# Shaping a minibinder against a bacterial activator-domain protein

The target was a bacterial transcriptional activator domain-containing protein from a Chloroflexota bacterium, possibly just one domain of it. The binder was a 75-residue miniprotein.

Target sequence: MDSNDPRADPVVVDLIELAGLWVAAGEWQALGRTLERLDEQLTRRFAADEGFARRFRELNRLASGGGSPEEIRRTYRRAVVG

Starting binder: MKSRKQKEQIVLVAIGKKLEKHLDSGGSYKEFNIKKAIKEEVAETLDDDEDRRESYKEVKRRIKEGLIFFDDDDN

Structure prediction before any mutation:
């Protein structure tokens, strides 16, 4: 069992997929809500993986702070891939 | 009057809403037939068959770039 790896967790993966759709659609408010749901999962269930959670918090700051679509898309890919 | 790009934007938003509702209902991404969802939303939003075909390709391309898992096989 690899229950301590958020990258293998189905709920985490599903929220990342939804976030990816919002990035593709340019829907920054919806992205922000999805990223907050993701952060709750990562914080509650995968607290030891702070670096992974931080990548999505950085994405949320960029999307909320008026980043360009290109910057947001690039940051999303970096958060997902590493 | 909406352009094809504006209609493709409507499709993208609609697909995001469908996946979100699916997840909120306890479903998973693996159970969600995203290619069927793209076809359905394109058919509802665009009127001409050639426009539907071209917009399906473009919407699929944009979505594929944003997803971790996407089966690109259209068979």
């Amino acid at each position: 069992m690899d229950s301590n790896d958020p990258r293998a967790d189905p709920v985490v993966v599903d929220l990342i997929e939804l976030a990816g759709l919002w990035v593709a659609a340019g829907e920054w408010q919806a992205l922000g809500r999805t990223l907050e749901r993701l952060d709750e999962q990562l914080t509650r269930r995968f607290a030891a993986d702070e670096g992974f959670a931080r990548r999505f918090r950085e994405l949320n700051r960029l999307a909320s702070g008026g980043g360009s679509p290109e910057e947001i898309r690039r940051t999303y890919r970096r958060a997902v891939v590493g | 009057m909406k352009s094809r790009k504006q209609k493709e934007q409507i499709v993208l938003v609609a697909i995001g809403k469908k996946l979100e509702k699916h997840l909120d209902s306890g479903g998973s991404y693996k159970e969600f037939n995203i290619k069927k969802a793209i076809k359905e939303e394109v058919a509802e939003t665009l009127d001409d068959d050639e426009d539907r075909r071209e917009s399906y390709k473009e919407v699929k391309r944009r979505i594929k770039e944003g997803l971790i898992f996407f089966d690109d096989d259209d068979n």

The site was mostly helical, with the target's hydrophobic L18, L21 and W22 bordered by its charged D14, E17, E27 and R37. All structures and effects on binding described here are a model's predictions, presumably sensible but never measured.

## Step 1: K17R/E20D/R62S

In the starting binder, K17 grazed target W22, E20 rested against target L18 and W22, and R62 hydrogen-bonded to the backbone of target A24. The variant was a poorer predicted binder.

Binder D20 left target W22 and took over the salt bridge to target R37 from binder D24, while S62 lost the hydrogen bond. The shorter acid may have sacrificed packing merely to relocate a charge pair.

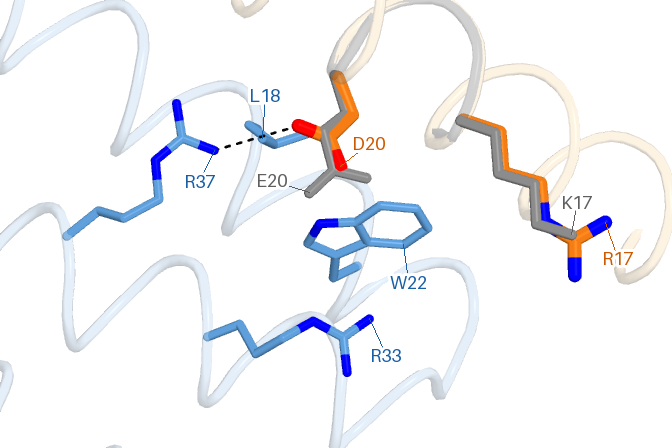
E20D and K17R near target L18, W22 and R37, with old side chains gray, new ones orange and target residues blue. These views use one predicted model apiece and draw its polar contacts as dashes; the text follows the consensus of the predictions, so the two can differ.

## Step 2: E20M/Y29S/F69Y

Alongside E20, two loop aromatics changed. Y29 touched target E17 and F69 touched target V13, and their backbones hydrogen-bonded to target D14 and E17, respectively. The modelled interaction got much weaker.

S29 and Y69 gained contacts, but binder positions 68 and 69 both lost their backbone bonds to target E17. Looser anchoring of that loop may have outweighed the gains.

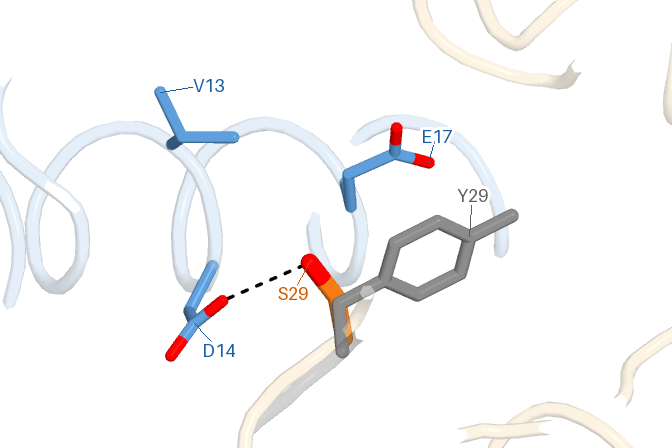
Y29S beside target V13, D14 and E17.

## Step 3: L19V/R62H/L67M

L19 lay against target L18 and L21, R62 bonded to target A24, and L67 covered target E17 and L21. The predicted effect was negative.

V19 kept its partners, but H62 lost the bond, and both M67 and binder I68 came away from target E17. The flexible methionine perhaps supported the loop less well.

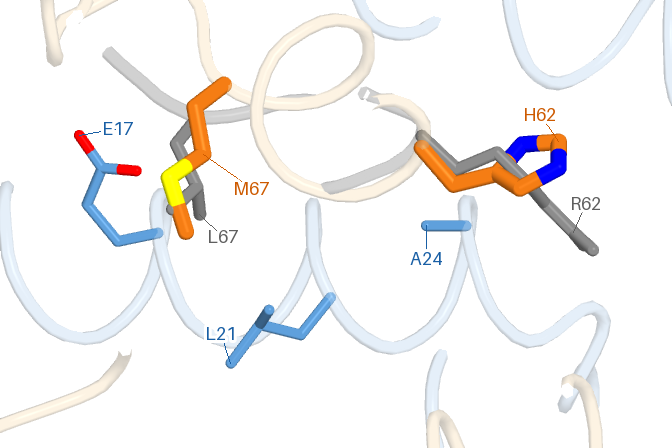
L67M and R62H with target E17, L21 and A24.

## Step 4: L19Q/Y29F/R62L

These swaps involved L19 on target L18 and L21, Y29 at target D14 and E17, and R62 at target A24. The result was expected to be a far weaker binder.

Q19 and F29 retained their partners, whereas L62 lost its hydrogen bond and binder I68 released target I16 and E17. Placing a polar amide against two leucines was one plausible cost.

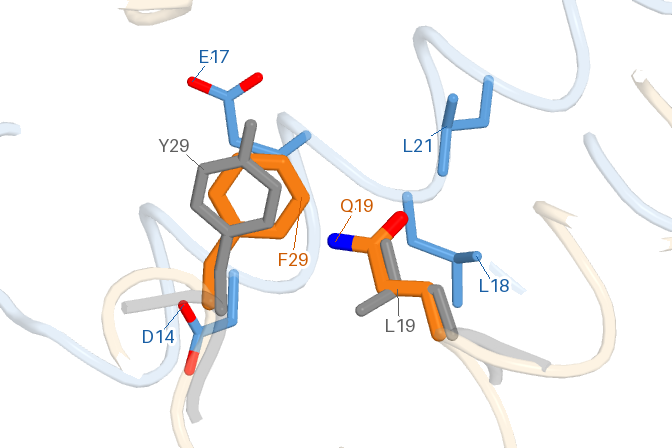
L19Q and Y29F against target D14, E17, L18 and L21.

## Step 5: L19Q/E20W/I63V/F69L

L19, E20 and I63 together covered target L18, L21 and W22, while F69 met target V13 and E17. The predicted effect was strongly negative.

W20 reached target R33, T34 and R37 but left W22. Q19 lost target L21, and both backbone bonds from the binder's loop to target E17 disappeared. The new contacts apparently could not replace the old.

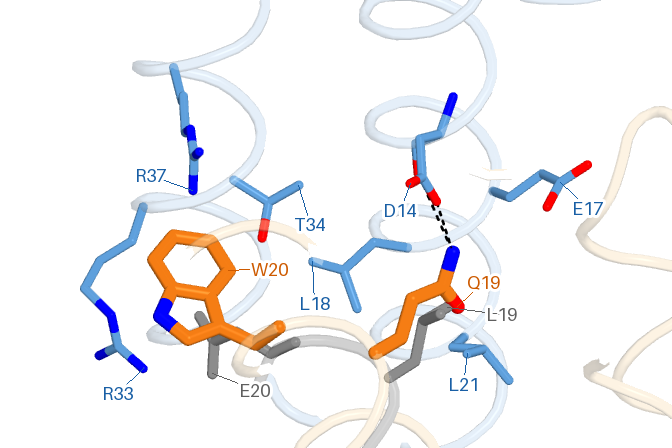
E20W and L19Q among target D14, L18, L21, R33, T34 and R37.

## Step 6: L19F/Y29E/I34L

Both L19 and I34, from the binder's first and second helices, touched target L21, and Y29 leaned on target E17. This combination was a much poorer predicted binder.

F19 spread onto target E17, but L34 had no lasting contact and E29 kept only its backbone bond. A glutamate probably sat badly beside the acidic target D14 and E17.

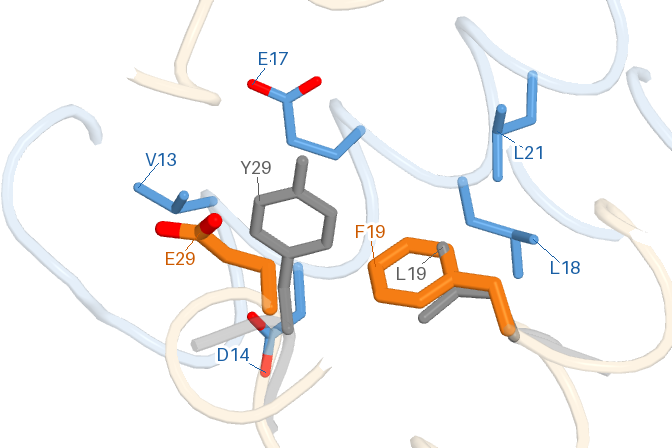
L19F and Y29E near target D14, E17, L18 and L21.

## Step 7: Q9Y/L23K/G27N/G66T

Q9 bonded to the backbone of target A25, L23 contacted target D14 and L18, G27 brushed target D14, and the G66 backbone bonded to target Y76. The modelled interaction became far weaker.

The binder could not be placed reliably, so contacts offered no explanation. Putting a charged lysine against target L18 may have contributed.

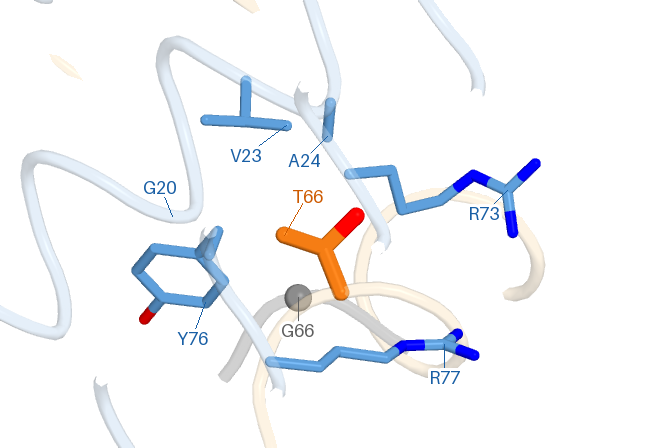
G66T with target G20, V23, A24, R73 and Y76.

## Step 8: G16Y/G66S/I68T

G16 sat just within reach of target L18, L21 and W22. G66 bonded to target Y76, and I68 nestled against target I16, E17 and V80. A much weaker binder was predicted.

Y16 packed against target L21, W22 and A25, but S66 and T68 only skimmed the surface, and binder F69 lost its bond to target E17. Losses around the loop likely dominated.

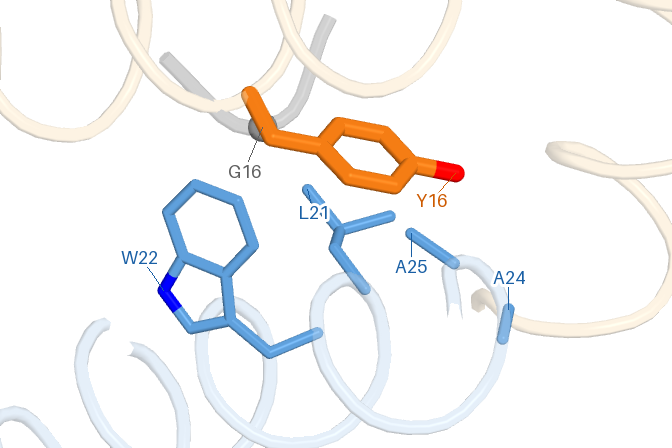
G16Y facing target L21, W22, A24 and A25.

## Step 9: V13L/E20M/R62Y

Binder V13 touched target E27, E20 lay on target L18 and W22, and R62 bonded to target A24. The predicted effect was large and negative.

No dependable arrangement of the complex emerged, leaving the cause open. E20M also featured in step 2, but never alone.

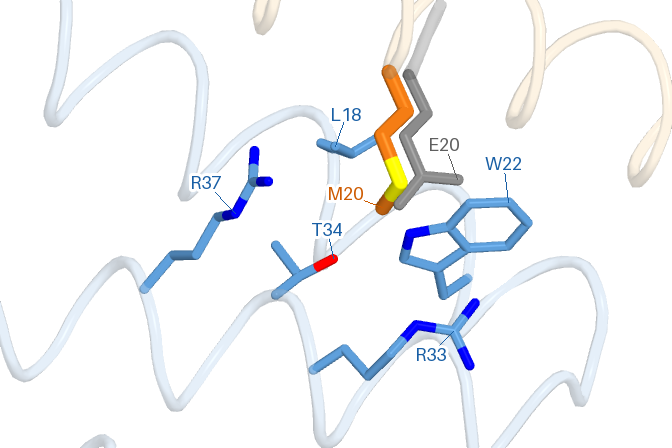
E20M near target L18, W22, R33 and R37.

## Step 10: Q9T/D24E/F69S

Q9 bonded to target A25, D24 paired with target R37, and the F69 ring met target V13. The modelled interaction got weaker.

E24 preserved the salt bridge and S69 added a hydrogen bond to target E17. However, T9 lost its bond and the loop lost its packing against target V13 and I16, suggesting that an extra polar contact was insufficient compensation.

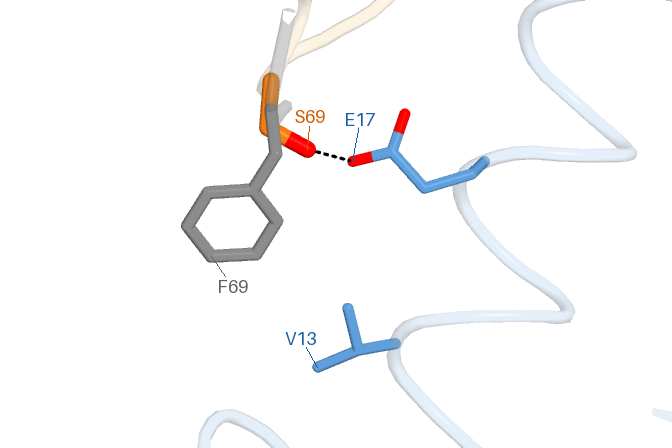
F69S beside target V13 and E17.

## Step 11: L19M/Y29M/I63R/F69H

L19 and I63 shared target L21, while Y29 and F69 both engaged target E17. The variant was expected to be a weaker binder.

The methionines kept the old contacts, and R63 formed a salt bridge with target E17. Yet binder positions 63 and 67 left target L21, and H69 disengaged. The charge pair probably did not repay the lost hydrophobic cover.

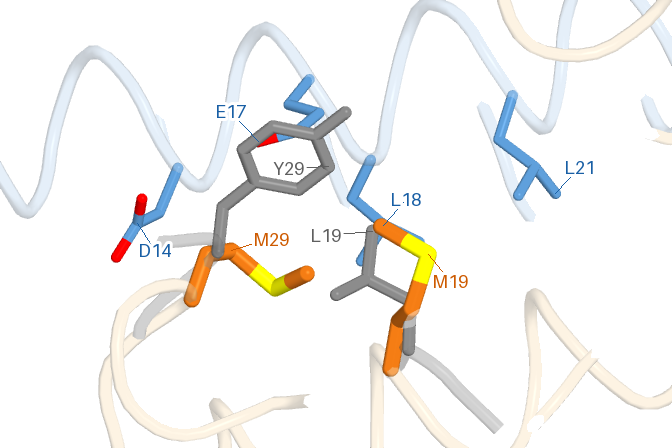
L19M and Y29M with target D14, E17, L18 and L21.

## Step 12: Q9N/L19I/E20S/I68E

Along the first helix, Q9, L19 and E20 spanned target A25, L21, L18 and W22. In the loop, I68 contacted target I16, E17 and V80. This was a far poorer predicted binder.

The binder shifted, its helix contacts thinned, and E68 found no stable partner. An acid presumably suited neither the nonpolar patch nor neighbouring target E17.

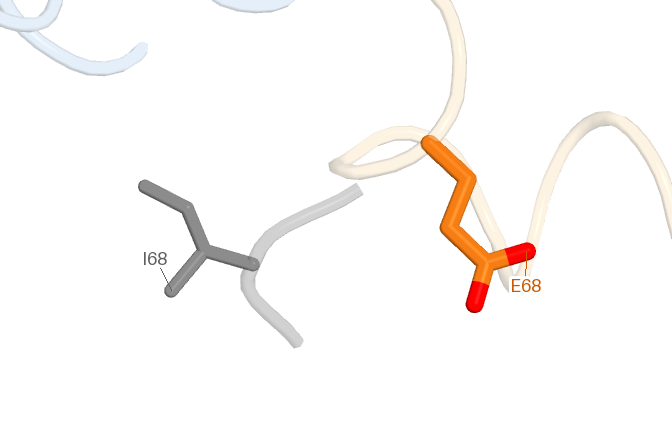
I68E, with the old binder overlaid on the new pose and no target residue near enough to draw.

## Step 13: L19M/E20Y/R62H/I68R

L19 and E20 shared target L18, R62 bonded to target A24, and I68 lay against target I16, E17 and V80. The predicted effect was sharply negative.

The binder's placement was too uncertain to read contacts from. A charge at position 68 was again a possible culprit, though only one among several.

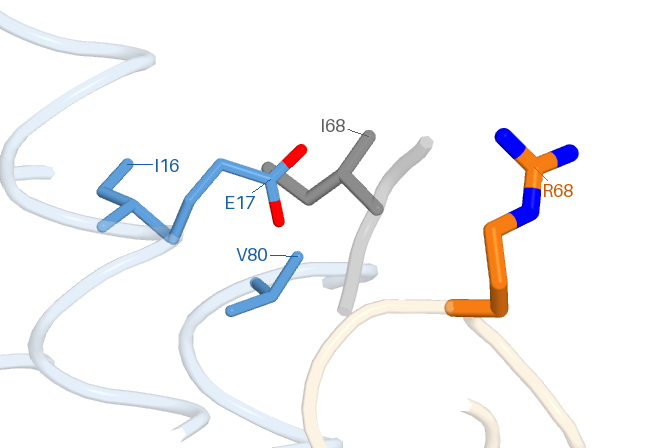
I68R overlaid on the earlier design's pose, near target I16, E17 and V80.

## Step 14: V13I/G16E/Y29L

Binder V13 met target E27, G16 lightly touched target L18, L21 and W22, and Y29 engaged target D14 and E17. The modelled interaction weakened greatly.

With no trustworthy pose, any reason was speculative. Glutamate may have forced bulk and charge against a hydrophobic surface where glycine had needed little room.

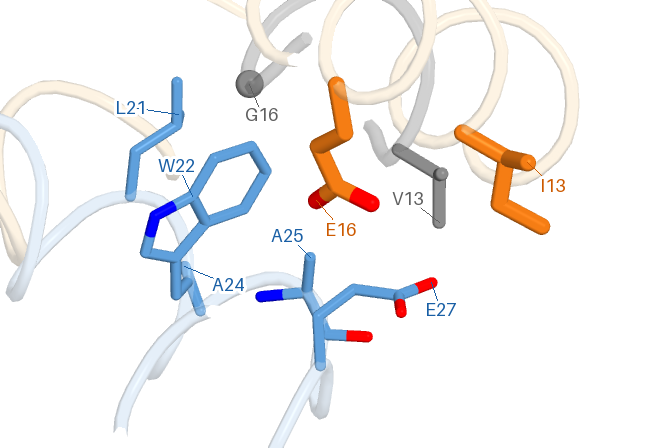
G16E and V13I near target L21, W22, A25 and E27.

## Step 15: M1S/Q9K/S28T

The starting sequence was still the best design so far. Its M1 had no persistent contact, Q9 bonded to the backbone of target A25, and S28 grazed target D14. The variant was a better predicted binder, and all three swaps were carried forward.

K9 kept the hydrogen bond and added a salt bridge to target E27, while binder Y29 gained packing against target D14. S1 and T28 made nothing new. Lysine plausibly helped by adding a charge pair without displacing anything, although it was not tested alone.

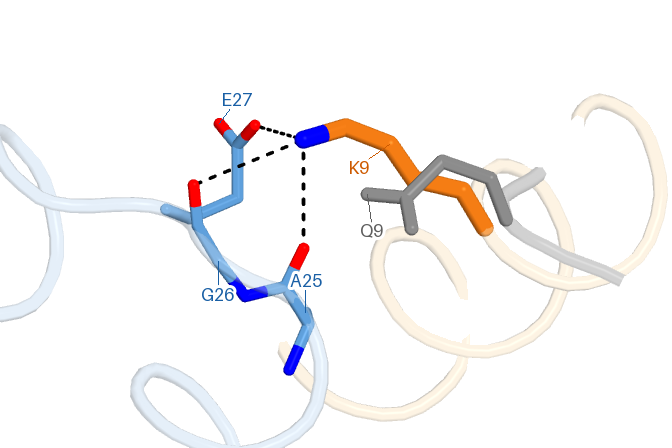
Q9K beside target A25, G26 and E27.

## Step 16: V13A/R62L/G66F/I68P

In the updated design, binder V13 touched target E27, R62 bonded to target A24, G66 only brushed target G20 and Y76, and I68 rested on target G20 and L21. The modelled interaction got stronger, making this the best design so far, with all four swaps kept.

F66 settled among target G20, V23, A24, R73 and Y76, its backbone bonding to that tyrosine. P68 packed against target I16 and V80, and A13 still touched target E27. In exchange, L62 lost contact, and binder K9 gave up both polar interactions and sat near the like-charged target R73.

The small target G20 and A24 probably left room for a ring, while proline may have stiffened the loop. Their separate contributions remained unknown.

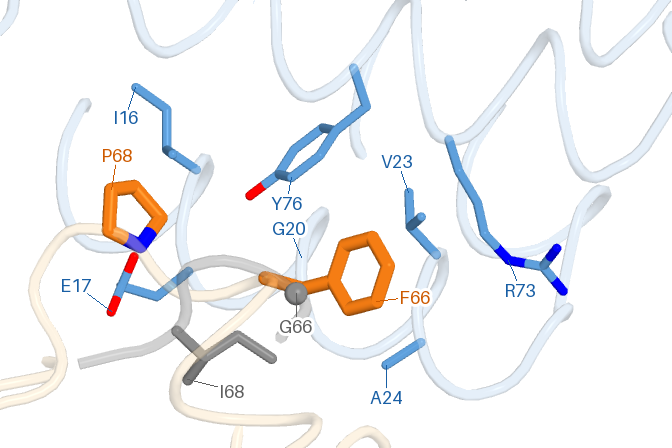
G66F and I68P among target I16, G20, V23, A24, R73 and Y76.

## Step 17: D24S/F66M/L67Y

D24 paired with target R37, F66 occupied the patch beside target Y76, and L67 covered target E17, G20 and L21. The variant was expected to be a much weaker binder than the best design so far.

S24 lost the salt bridge, M66 kept the packing without the backbone bond, and Y67 retained only target E17. Loosening several anchors together likely explained the drop.

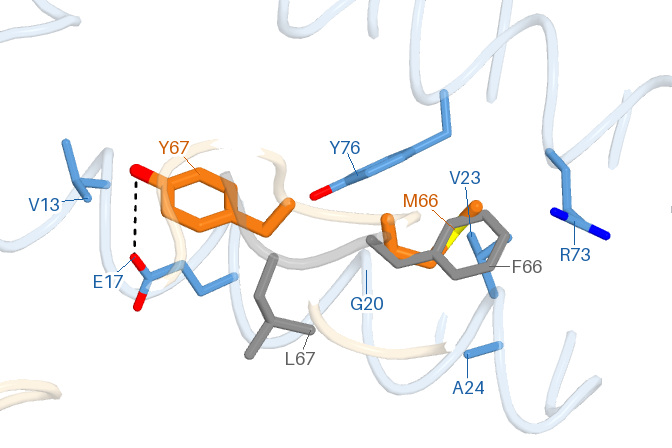
F66M and L67Y with target E17, G20, V23, A24, R73 and Y76.

## Step 18: Y29H/E65D/L67M/F69L

Y29, L67 and F69 all engaged target E17, with F69 also covering target V13 and I16. E65 formed a salt bridge with target R77. The predicted effect was heavily negative.

H29 turned toward target V13 and D14, L69 kept only target V13, and the shorter D65 hardly reached target R77. Losing the bridge and hydrogen bonds to target E17 probably both mattered.

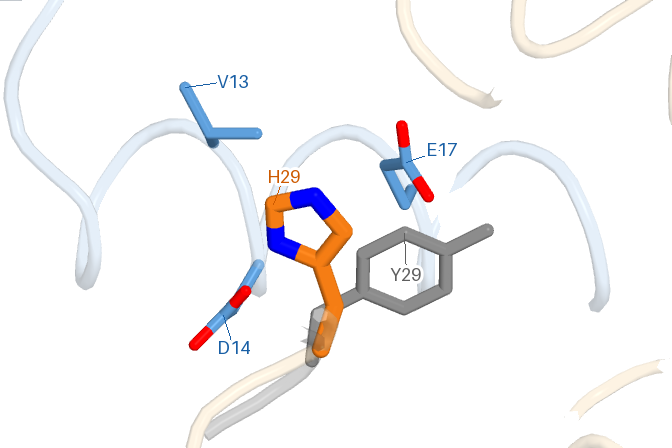
Y29H beside target V13, D14 and E17.

## Step 19: L23Q/Y29H/E65R/P68Y

L23 touched target D14 and L18, Y29 bonded to target D14 and E17, E65 paired with target R77, and P68 sat on target I16 and V80. A far poorer predicted binder resulted.

Q23 gained a hydrogen bond, but H29 lost target D14 and Y68 traded target I16 for V81. R65 put a positive charge beside target R77, presumably turning attraction into repulsion.

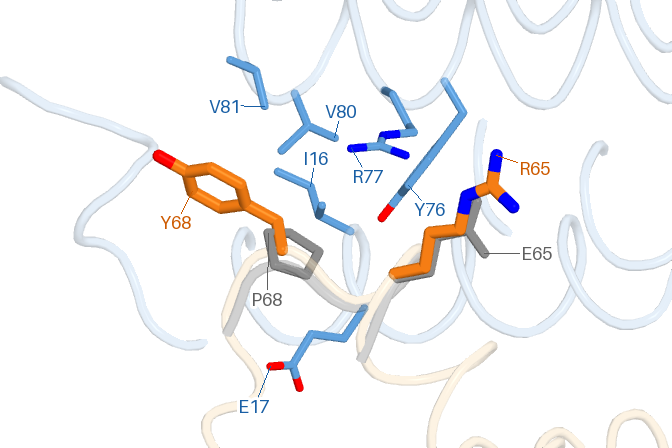
P68Y and E65R near target I16, R77, V80 and V81.

## The best design and what this target wants

The best predicted binder came from step 16 and carried M1S/Q9K/V13A/S28T/R62L/G66F/I68P. Its interface was modelled with confidence.

Final binder: SKSRKQKEKIVLAAIGKKLEKHLDSGGTYKEFNIKKAIKEEVAETLDDDEDRRESYKEVKRLIKEFLPFFDDDDN

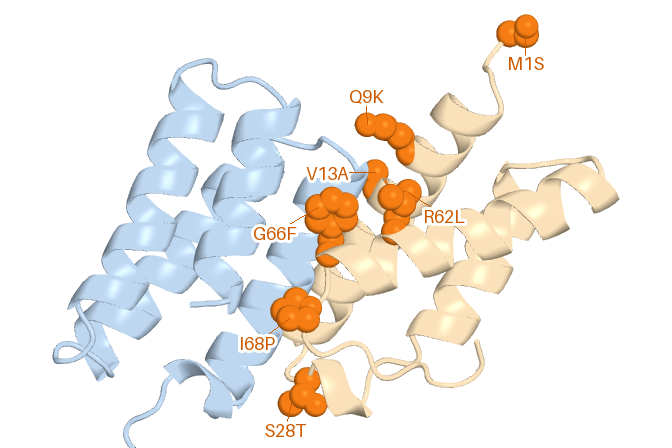
The whole final complex, with the target pale blue, the binder pale orange and side chains that differ from the start as orange spheres.

Because swaps always came in groups, preferences at single positions remained inferences. The predictions favored aliphatic side chains over target L18 and L21, supplied by binder L19, L23, I63 and L67. They also favored an aromatic ring at binder position 66, between target G20, A24 and Y76, together with a compact nonpolar residue at 68 against target I16 and V80.

Target E17 was a hub for hydrogen bonds, accepting them from binder Y29 and the backbones of F69 and F70. Every variant that replaced Y29 or F69 fared worse. Acids at binder positions 24 and 65 matched target R37 and R77, whereas the hydrogen bond from binder R62 could be given up.

The predictions disfavored combinations that put bulk at binder position 16, replaced L19 or E20, made 68 polar or charged, or introduced an acid at 29 or a base at 65. Overall, they favored adding contacts while keeping the target's leucines covered and the binder's loop anchored on target E17.